Reshaping a nanobody against an Xre family regulator

The surface this nanobody covers is a patch of helix and loop, mixing charged, polar and aromatic side chains, on a DNA-binding Xre family transcriptional regulator from Pseudonocardiaceae. All structures and outcomes here are computed predictions, plausible but untested by experiment.

Target: MQIEWRLRKVMASRDIWSATELRELLMQRVGFEISLQSVSDLVKKQPVQVKMATLQALCTTLQCTPNELFGIDTPRDVSLVEPDDAKSRDET

Starting nanobody: EVQLVESGGGLVQPGGSLRLSCTASGMTFDLEPMGWYRQAPGNQRELAATILDDGLIVYADSVKGRFTISRDKNTVYLQMNSLKPEDTAVYYCHLRILSDAGRSEAYWGQGTQVTVSS

Backbone model:
């Protein structure tokens, strides 16, 4: 199953409809400096990677969780937290 | 001049269905987001469903699985099934247009009343 990037859906549900609007809110609400081109790429494309700082800024600005930005079913076989796994959903 | 004309509202029993339509005029709207907001008495206007400029569809959680939005050129439709009393509201068609400065600007229809009552 591939990860779906749902930034545009979250933006629309928060009445944010353009990359320009999102960029302004990122600066206003979090002080997160980012170029318009970079925001436009996040909005219009499926990113190959997203920095954790960018993900945090998006979640704070949009008042959402990371789970709202991704559309996947994550396999869950573990009954406990796996401390050596690098890609936990837990905040680090 | 952009104009939005809604139709299809009315009174329906719980469990019933209605189909709203909205036609935009004044320009070509193939790429602009269109959809529906609703406002119950005493509440804020909320998004019900919209189609984004790339065809991606967003539904409010409260209507997901019951409402279906679709679009044919400059006309957007909202098929509302399994209607509940809490769906009672004025439904407004909306259109979003990006300005030259990259900000969005909303255009609204006149609203059509949907009443779900036994």
């Amino acid at each position: 199953m591939q990860i779906e990037w749902r930034l545009r859906k979250v933006m629309a549900s928060r009445d944010i409809w353009s990359a320009t609007e999102l960029r302004e809110l990122l600066m206003q609400r979090v002080g997160f400096e980012i170029s318009l081109q970079s925001v436009s790429d996040l909005v219009k494309k499926q990113p190959v990677q997203v920095k954790m700082a960018t993900l945090q800024a998006l979640c704070t600005t949009l008042q959402c969780t990371p789970n709202e930005l991704f559309g996947i079913d994550t396999p869950r076989d573990v009954s406990l937290v796996e401390p050596d796994d690098a890609k936990s959903r837990d905040e680090t | 001049e952009v104009q939005l004309v809604e139709s299809g509202g009315g009174l329906v029993q719980p469990g019933g269905s209605l189909r709203l339509s909205c036609t935009a005029s004044g320009m070509t709207f193939d790429l602009e987001p269109m959809g529906w907001y609703r406002q119950a008495p005493g509440n804020q206007r909320e998004l019900a469903a919209t189609i984004l400029d790339d065809g991606l569809i967003v539904y409010a959680d409260s209507v997901k699985g019951r409402f279906t939005i679709s679009r044919d050129k400059n006309t957007v439709y909202l098929q509302m099934n399994s209607l509940k009393p809490e769906d009672t509201a004025v439904y407004y068609c909306h259109l979003r247009i990006l300005s030259d400065a990259g900000r969005s600007e909303a255009y609204w229809g006149q609203g059509t009343q949907v009443t779900v009552s036994s």

Numbering is sequential along each chain, not by an antibody scheme. The target presents Arg8, Lys9, Ala12, Thr20, Glu21 and Glu24 on helices, and Asp15, Trp17 and Ser18 on a loop. Every swap is in the binder, usually in a CDR loop, and is made on the running best, initially the starting nanobody.

The first candidate, p.Leu52Ile with p.Ser104Lys, ranks lower. Leu52 in CDR2 rests on target Arg8 and Trp17, while Ser104 in CDR3 touches Trp17 and hydrogen-bonds to target Glu21. Lysine could complement that glutamate but may be too long. The model cannot place this candidate reliably, so its new contacts are unknown.

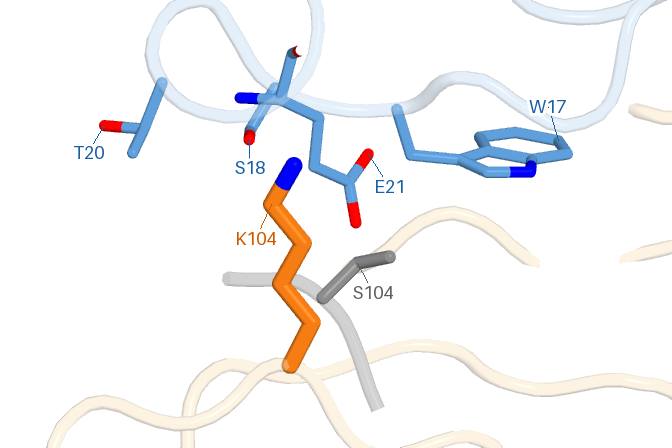
The p.Ser104Lys swap, overlaid on the earlier pose near Trp17, Ser18, Thr20 and Glu21, with the old side chain gray, the new one orange and target residues blue. Only one of the repeated predictions is pictured each time, with dashes for its possible hydrogen bonds; the description keeps to bonds found in a majority of the models.

With p.Pro33Ser, p.Asp54Glu and p.Gly102Arg, computed binding goes down. Pro33 in CDR1 lies against target Trp17, Asp54 forms a salt bridge with target Arg8, and Gly102 makes a backbone hydrogen bond with target Ser18. No dependable pose emerges. Glutamate preserves charge but changes reach, and arginine may crowd glycine's place.

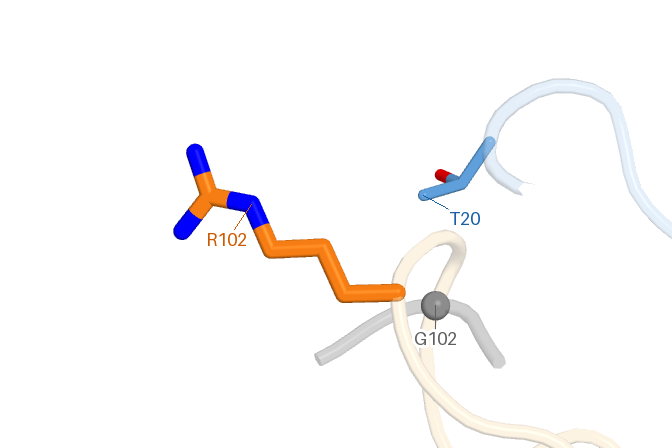
The p.Gly102Arg swap, overlaid on the earlier pose near target Thr20.

Combining p.Leu52Glu, p.Asp54Asn and p.Arg96Lys is predicted to impair binding. The swaps put charge beside target Trp17, neutralize the partner of target Arg8, and replace CDR3's Arg96, which both pairs with target Asp15 and lies on Trp17. Lysine lacks arginine's flat, stackable tip. With the pose uncertain, any of these could be responsible.

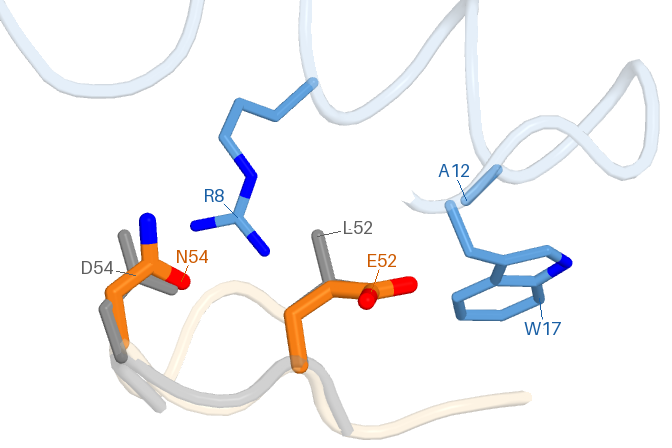
The p.Leu52Glu and p.Asp54Asn swaps, overlaid on the earlier pose near target Arg8, Ala12 and Trp17.

The candidate carrying p.Ile57Val, p.Val58Thr and p.Gly102Asp underperforms in silico. In CDR2, Ile57 only grazes target Lys9, whereas Val58 sits against it. Threonine makes that contact more polar, and aspartate may restrict the backbone that meets target Ser18, though no trustworthy pose supports either idea.

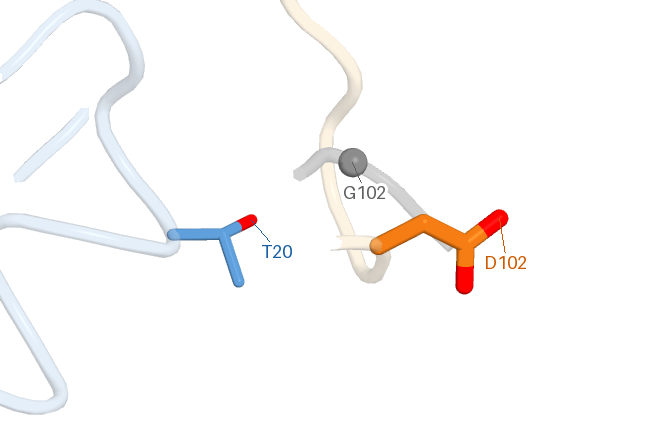
The p.Gly102Asp swap, overlaid on the earlier pose near target Thr20.

Next, p.Leu52Val with p.Asp54Thr is less likely to bind, by the model, and its placement is unresolved. Valine has less reach toward target Arg8 and Trp17, and threonine cannot form a salt bridge, so both may loosen CDR2's hold on the same arginine.

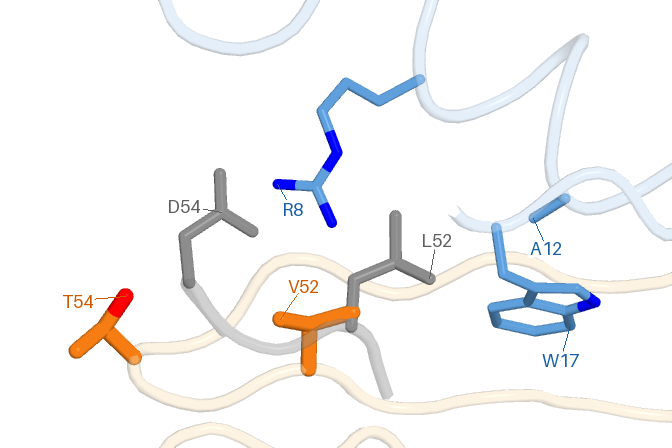
The p.Leu52Val and p.Asp54Thr swaps, overlaid on the earlier pose near target Arg8, Ala12 and Trp17.

Together, p.Leu52Ile, p.Arg96Lys and p.Arg103Gly rank lower. Glycine removes the side chain that forms a salt bridge with target Glu24, while the other swaps reshape residues lying on target Trp17. No clear pose remains. Even conservative replacements alter shape, which may matter against a rigid ring.

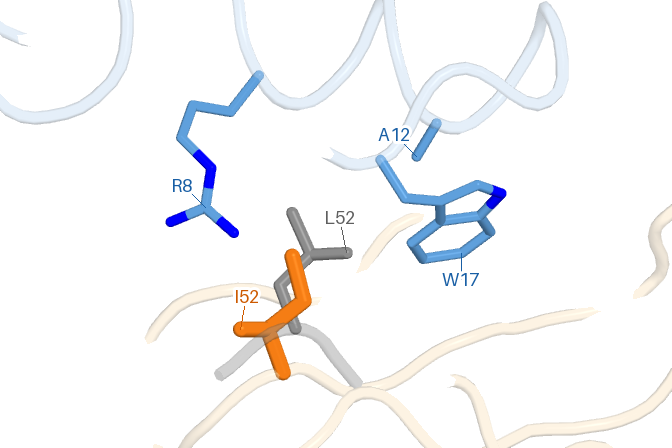
The p.Leu52Ile swap, overlaid on the earlier pose near target Arg8, Ala12 and Trp17.

The pair p.Leu52Phe and p.Leu98Ile is predicted to improve binding and becomes the running best. Phe52 keeps the contacts with target Arg8 and Trp17, plausibly offering both a broader, flatter face. In CDR3, Leu98 only brushed Trp17 and Ser18, whereas Ile98 settles against Ser18. The binder's framework joins in, with Tyr37 lying on Trp17 and Leu47 on target Ala12. Binder Leu56 shifts from Lys9 to Arg8, and Asp53 loses its salt bridge to Arg8. Neither swap can be credited alone.

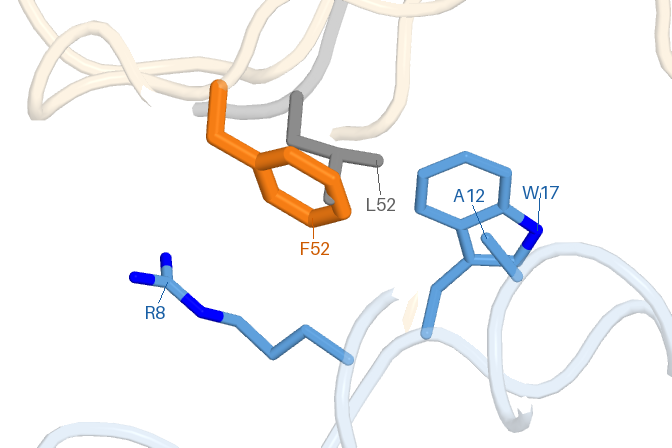
The p.Leu52Phe swap beside target Arg8, Ala12 and Trp17.

On this new background, p.Leu56Ser, p.Arg103Phe and p.Ser104Thr send computed binding down, leaving no reliable pose. Serine gives up the nonpolar bulk that Leu56 lays against target Arg8. Arg103 by now only skims target Ser18 and Glu21, and threonine retains the hydroxyl that Ser104 offers Glu21.

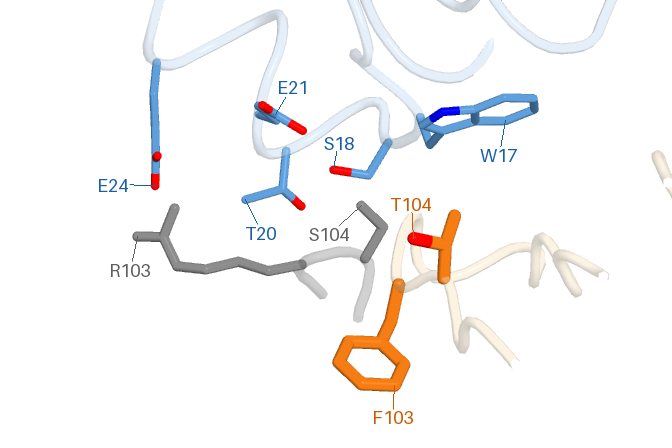
The p.Ser104Thr and p.Arg103Phe swaps near target Trp17, Ser18, Thr20, Glu21 and Glu24.

A candidate with p.Asp54Phe, p.Arg96Leu and p.Ser104Thr ranks far lower and cannot be placed with confidence. The first two swaps remove the charges that pair with target Arg8 and Asp15. Burying those target residues against nonpolar side chains would probably be costly.

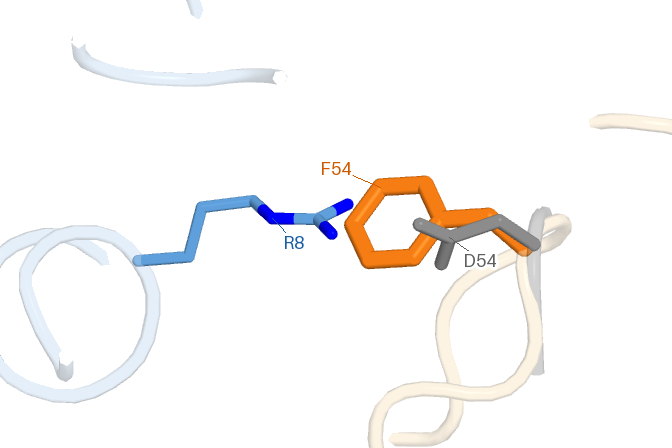
The p.Asp54Phe swap, overlaid on the earlier pose near target Arg8.

The set p.Thr50Val, p.Asp54His and p.Ala101Glu underperforms in silico. CDR2's Thr50 touches target Trp17, and valine keeps its shape without the hydroxyl. Histidine forfeits the negative charge facing target Arg8. Glutamate replaces a CDR3 alanine that grazes target Thr20, adding charge near an acidic helix. The uncertain pose leaves these explanations open.

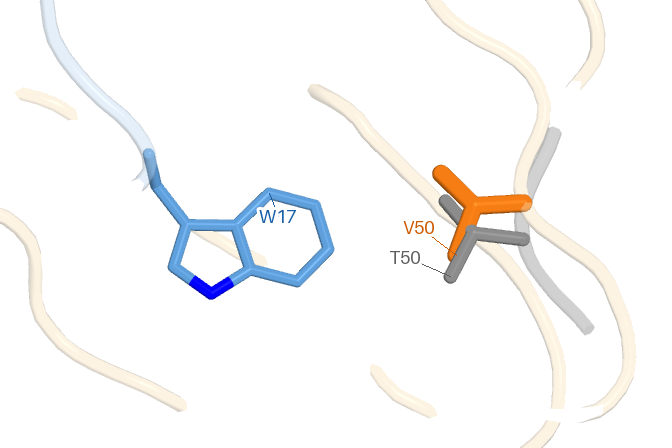
The p.Thr50Val swap beside target Trp17.

With p.Leu56Tyr, p.Val58Asp and p.Ser104Leu, the nanobody is much less likely to bind, by the model, and has no settled pose. Tyrosine adds bulk at target Arg8, and aspartate trades nonpolar contact with target Lys9 for a possible charge pair. Leucine cannot hydrogen-bond to target Glu21 through its side chain.

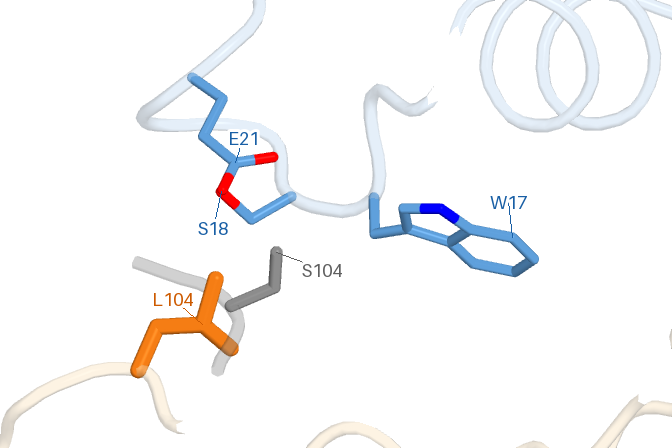
The p.Ser104Leu swap, overlaid on the earlier pose near target Trp17, Ser18 and Glu21.

Introducing p.Leu56Ile, p.Tyr59Asp and p.Arg96Leu is predicted to impair binding severely. Isoleucine reshapes the contact with target Arg8, while Tyr59 in CDR2 had only a glancing contact with target Lys9. The pose is again unresolved. Both candidates carrying Leu96 fall sharply, hinting that target Asp15 needs its charged partner.

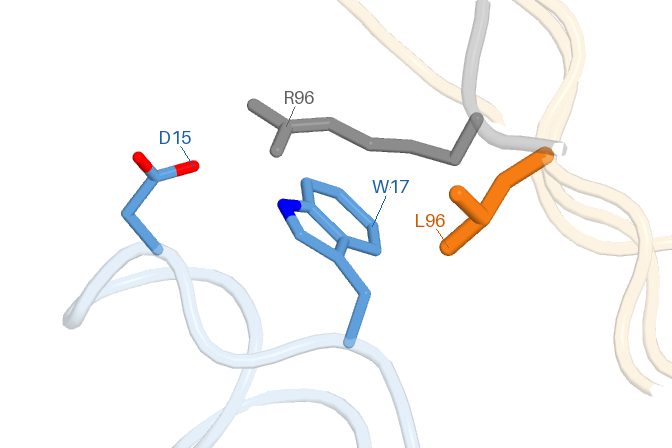
The p.Arg96Leu swap near target Asp15 and Trp17.

For p.Phe52Tyr, p.Leu56Asp and p.Ser104Leu, computed binding goes down steeply, without a credible pose. Tyrosine adds a hydroxyl near target Arg8 and Trp17, and aspartate replaces leucine's nonpolar contact with Arg8. Leu104 has now accompanied two large drops, perhaps by crowding target Glu21 while offering it no hydroxyl.

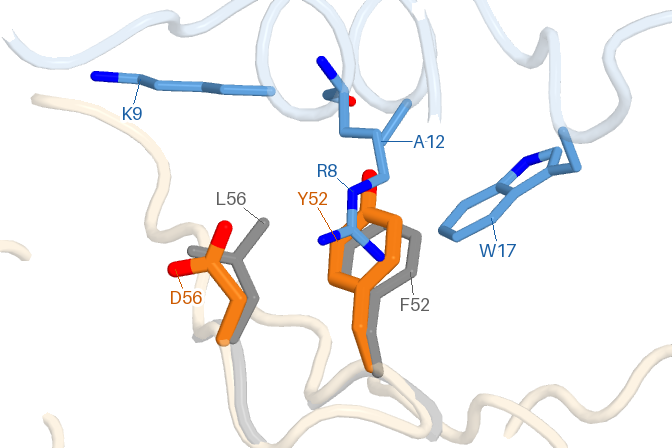
The p.Phe52Tyr and p.Leu56Asp swaps, overlaid on the earlier pose near target Arg8, Lys9, Ala12 and Trp17.

The pair p.Arg103Phe and p.Ser104Thr ranks about level, so the running best stands. Phe103 finds no consistent partner, and Thr104 touches target Trp17 without serine's hydrogen bonds to Glu21. Possibly compensating, binder Tyr37 hydrogen-bonds to the backbone of target Ala12, and binder Lys64 no longer sits near the like-charged target Lys9. This pair ranked lower when p.Leu56Ser came with it, suggesting that Leu56 matters.

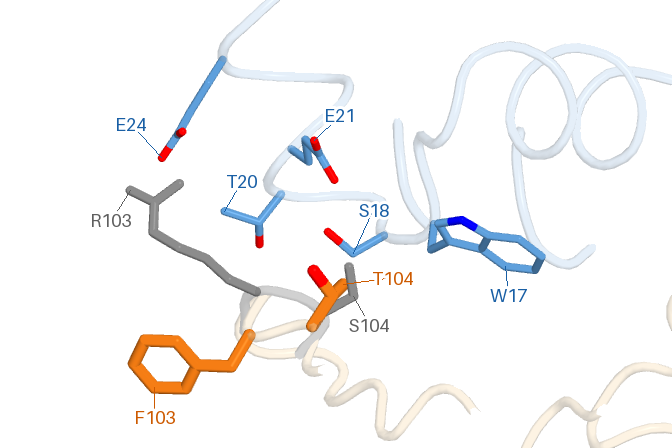
The p.Ser104Thr and p.Arg103Phe swaps beside target Trp17, Ser18, Thr20, Glu21 and Glu24.

The combination p.Glu32Asn, p.Ala101Asn and p.Arg103Phe outperforms in silico and is carried forward. Here Phe103 lies across target Thr20, Glu21 and Glu24, where its ring can cover the carbon portions of their side chains. Asn101 grazes Thr20 as alanine did, and position 32 in CDR1 has no stable contact before or after. Since Phe103 lacked these contacts in the previous candidate, its fit seems to depend on the accompanying swaps.

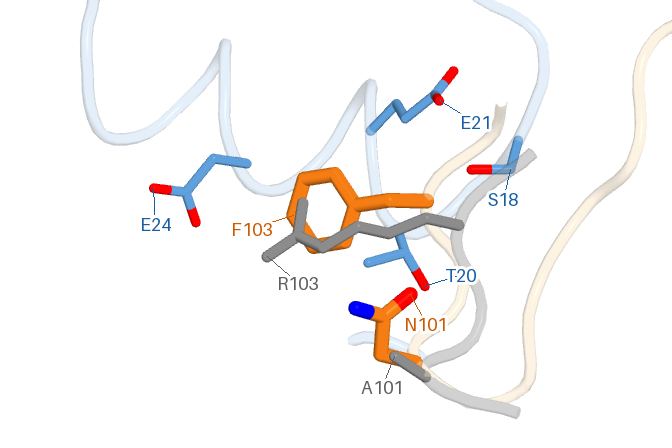
The p.Arg103Phe and p.Ala101Asn swaps beside target Ser18, Thr20, Glu21 and Glu24.

With p.Pro33Ala, p.Val58Ile and p.Ser104Thr added, the candidate ranks far higher and becomes the running best. Ala33 keeps the contact with target Trp17, and neighboring Asn32 gains a hydrogen bond to that residue's backbone, perhaps because losing proline frees the loop. The larger Ile58 reaches target Arg8 as well as Lys9. This time Thr104 retains the hydrogen bonds to Glu21 and also nestles against Trp17 and Glu21, plausibly through its extra methyl. Binder Leu47 loses touch with Ala12. The swaps share the credit.

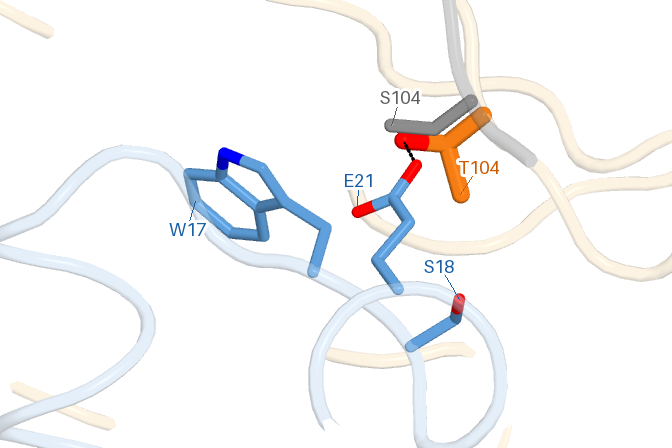
The p.Ser104Thr swap beside target Trp17, Ser18 and Glu21.

This design is the overall best, ranking far above the start with a confidently predicted interface: EVQLVESGGGLVQPGGSLRLSCTASGMTFDLNAMGWYRQAPGNQRELAATIFDDGLIIYADSVKGRFTISRDKNTVYLQMNSLKPEDTAVYYCHLRIISDNGFTEAYWGQGTQVTVSS

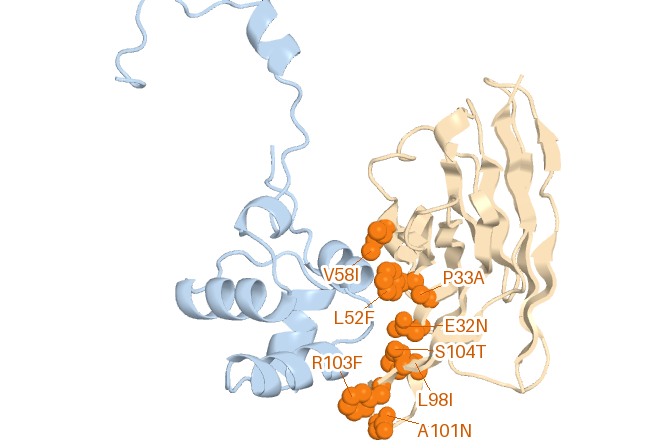
The whole final complex, with the target pale blue, the binder pale orange and side chains that differ from the start as orange spheres.

The predictions favor a binder that surrounds target Trp17, here with Ala33, Tyr37, Thr50, Phe52, His94, Arg96 and Thr104, while Asn32 hydrogen-bonds to its backbone. At target Arg8 and Lys9, they favor nonpolar packing from Phe52, Leu56 and Ile58, alongside salt bridges from Asp54 to Arg8 and framework Asp61 to Lys9. Target Asp15 pairs with Arg96, and Ser18 with the backbone of Gly102. The helix bearing Thr20, Glu21 and Glu24 suits an aromatic ring at binder position 103 and a small hydroxyl-bearing residue at 104.

The predictions argue against replacing Asp54, Leu56, Arg96 or Gly102, shrinking position 52, or putting leucine or lysine at 104. These cautions are inferred from grouped swaps, and as Phe103 and Thr104 show, the same side chain can fare differently when its neighbors change.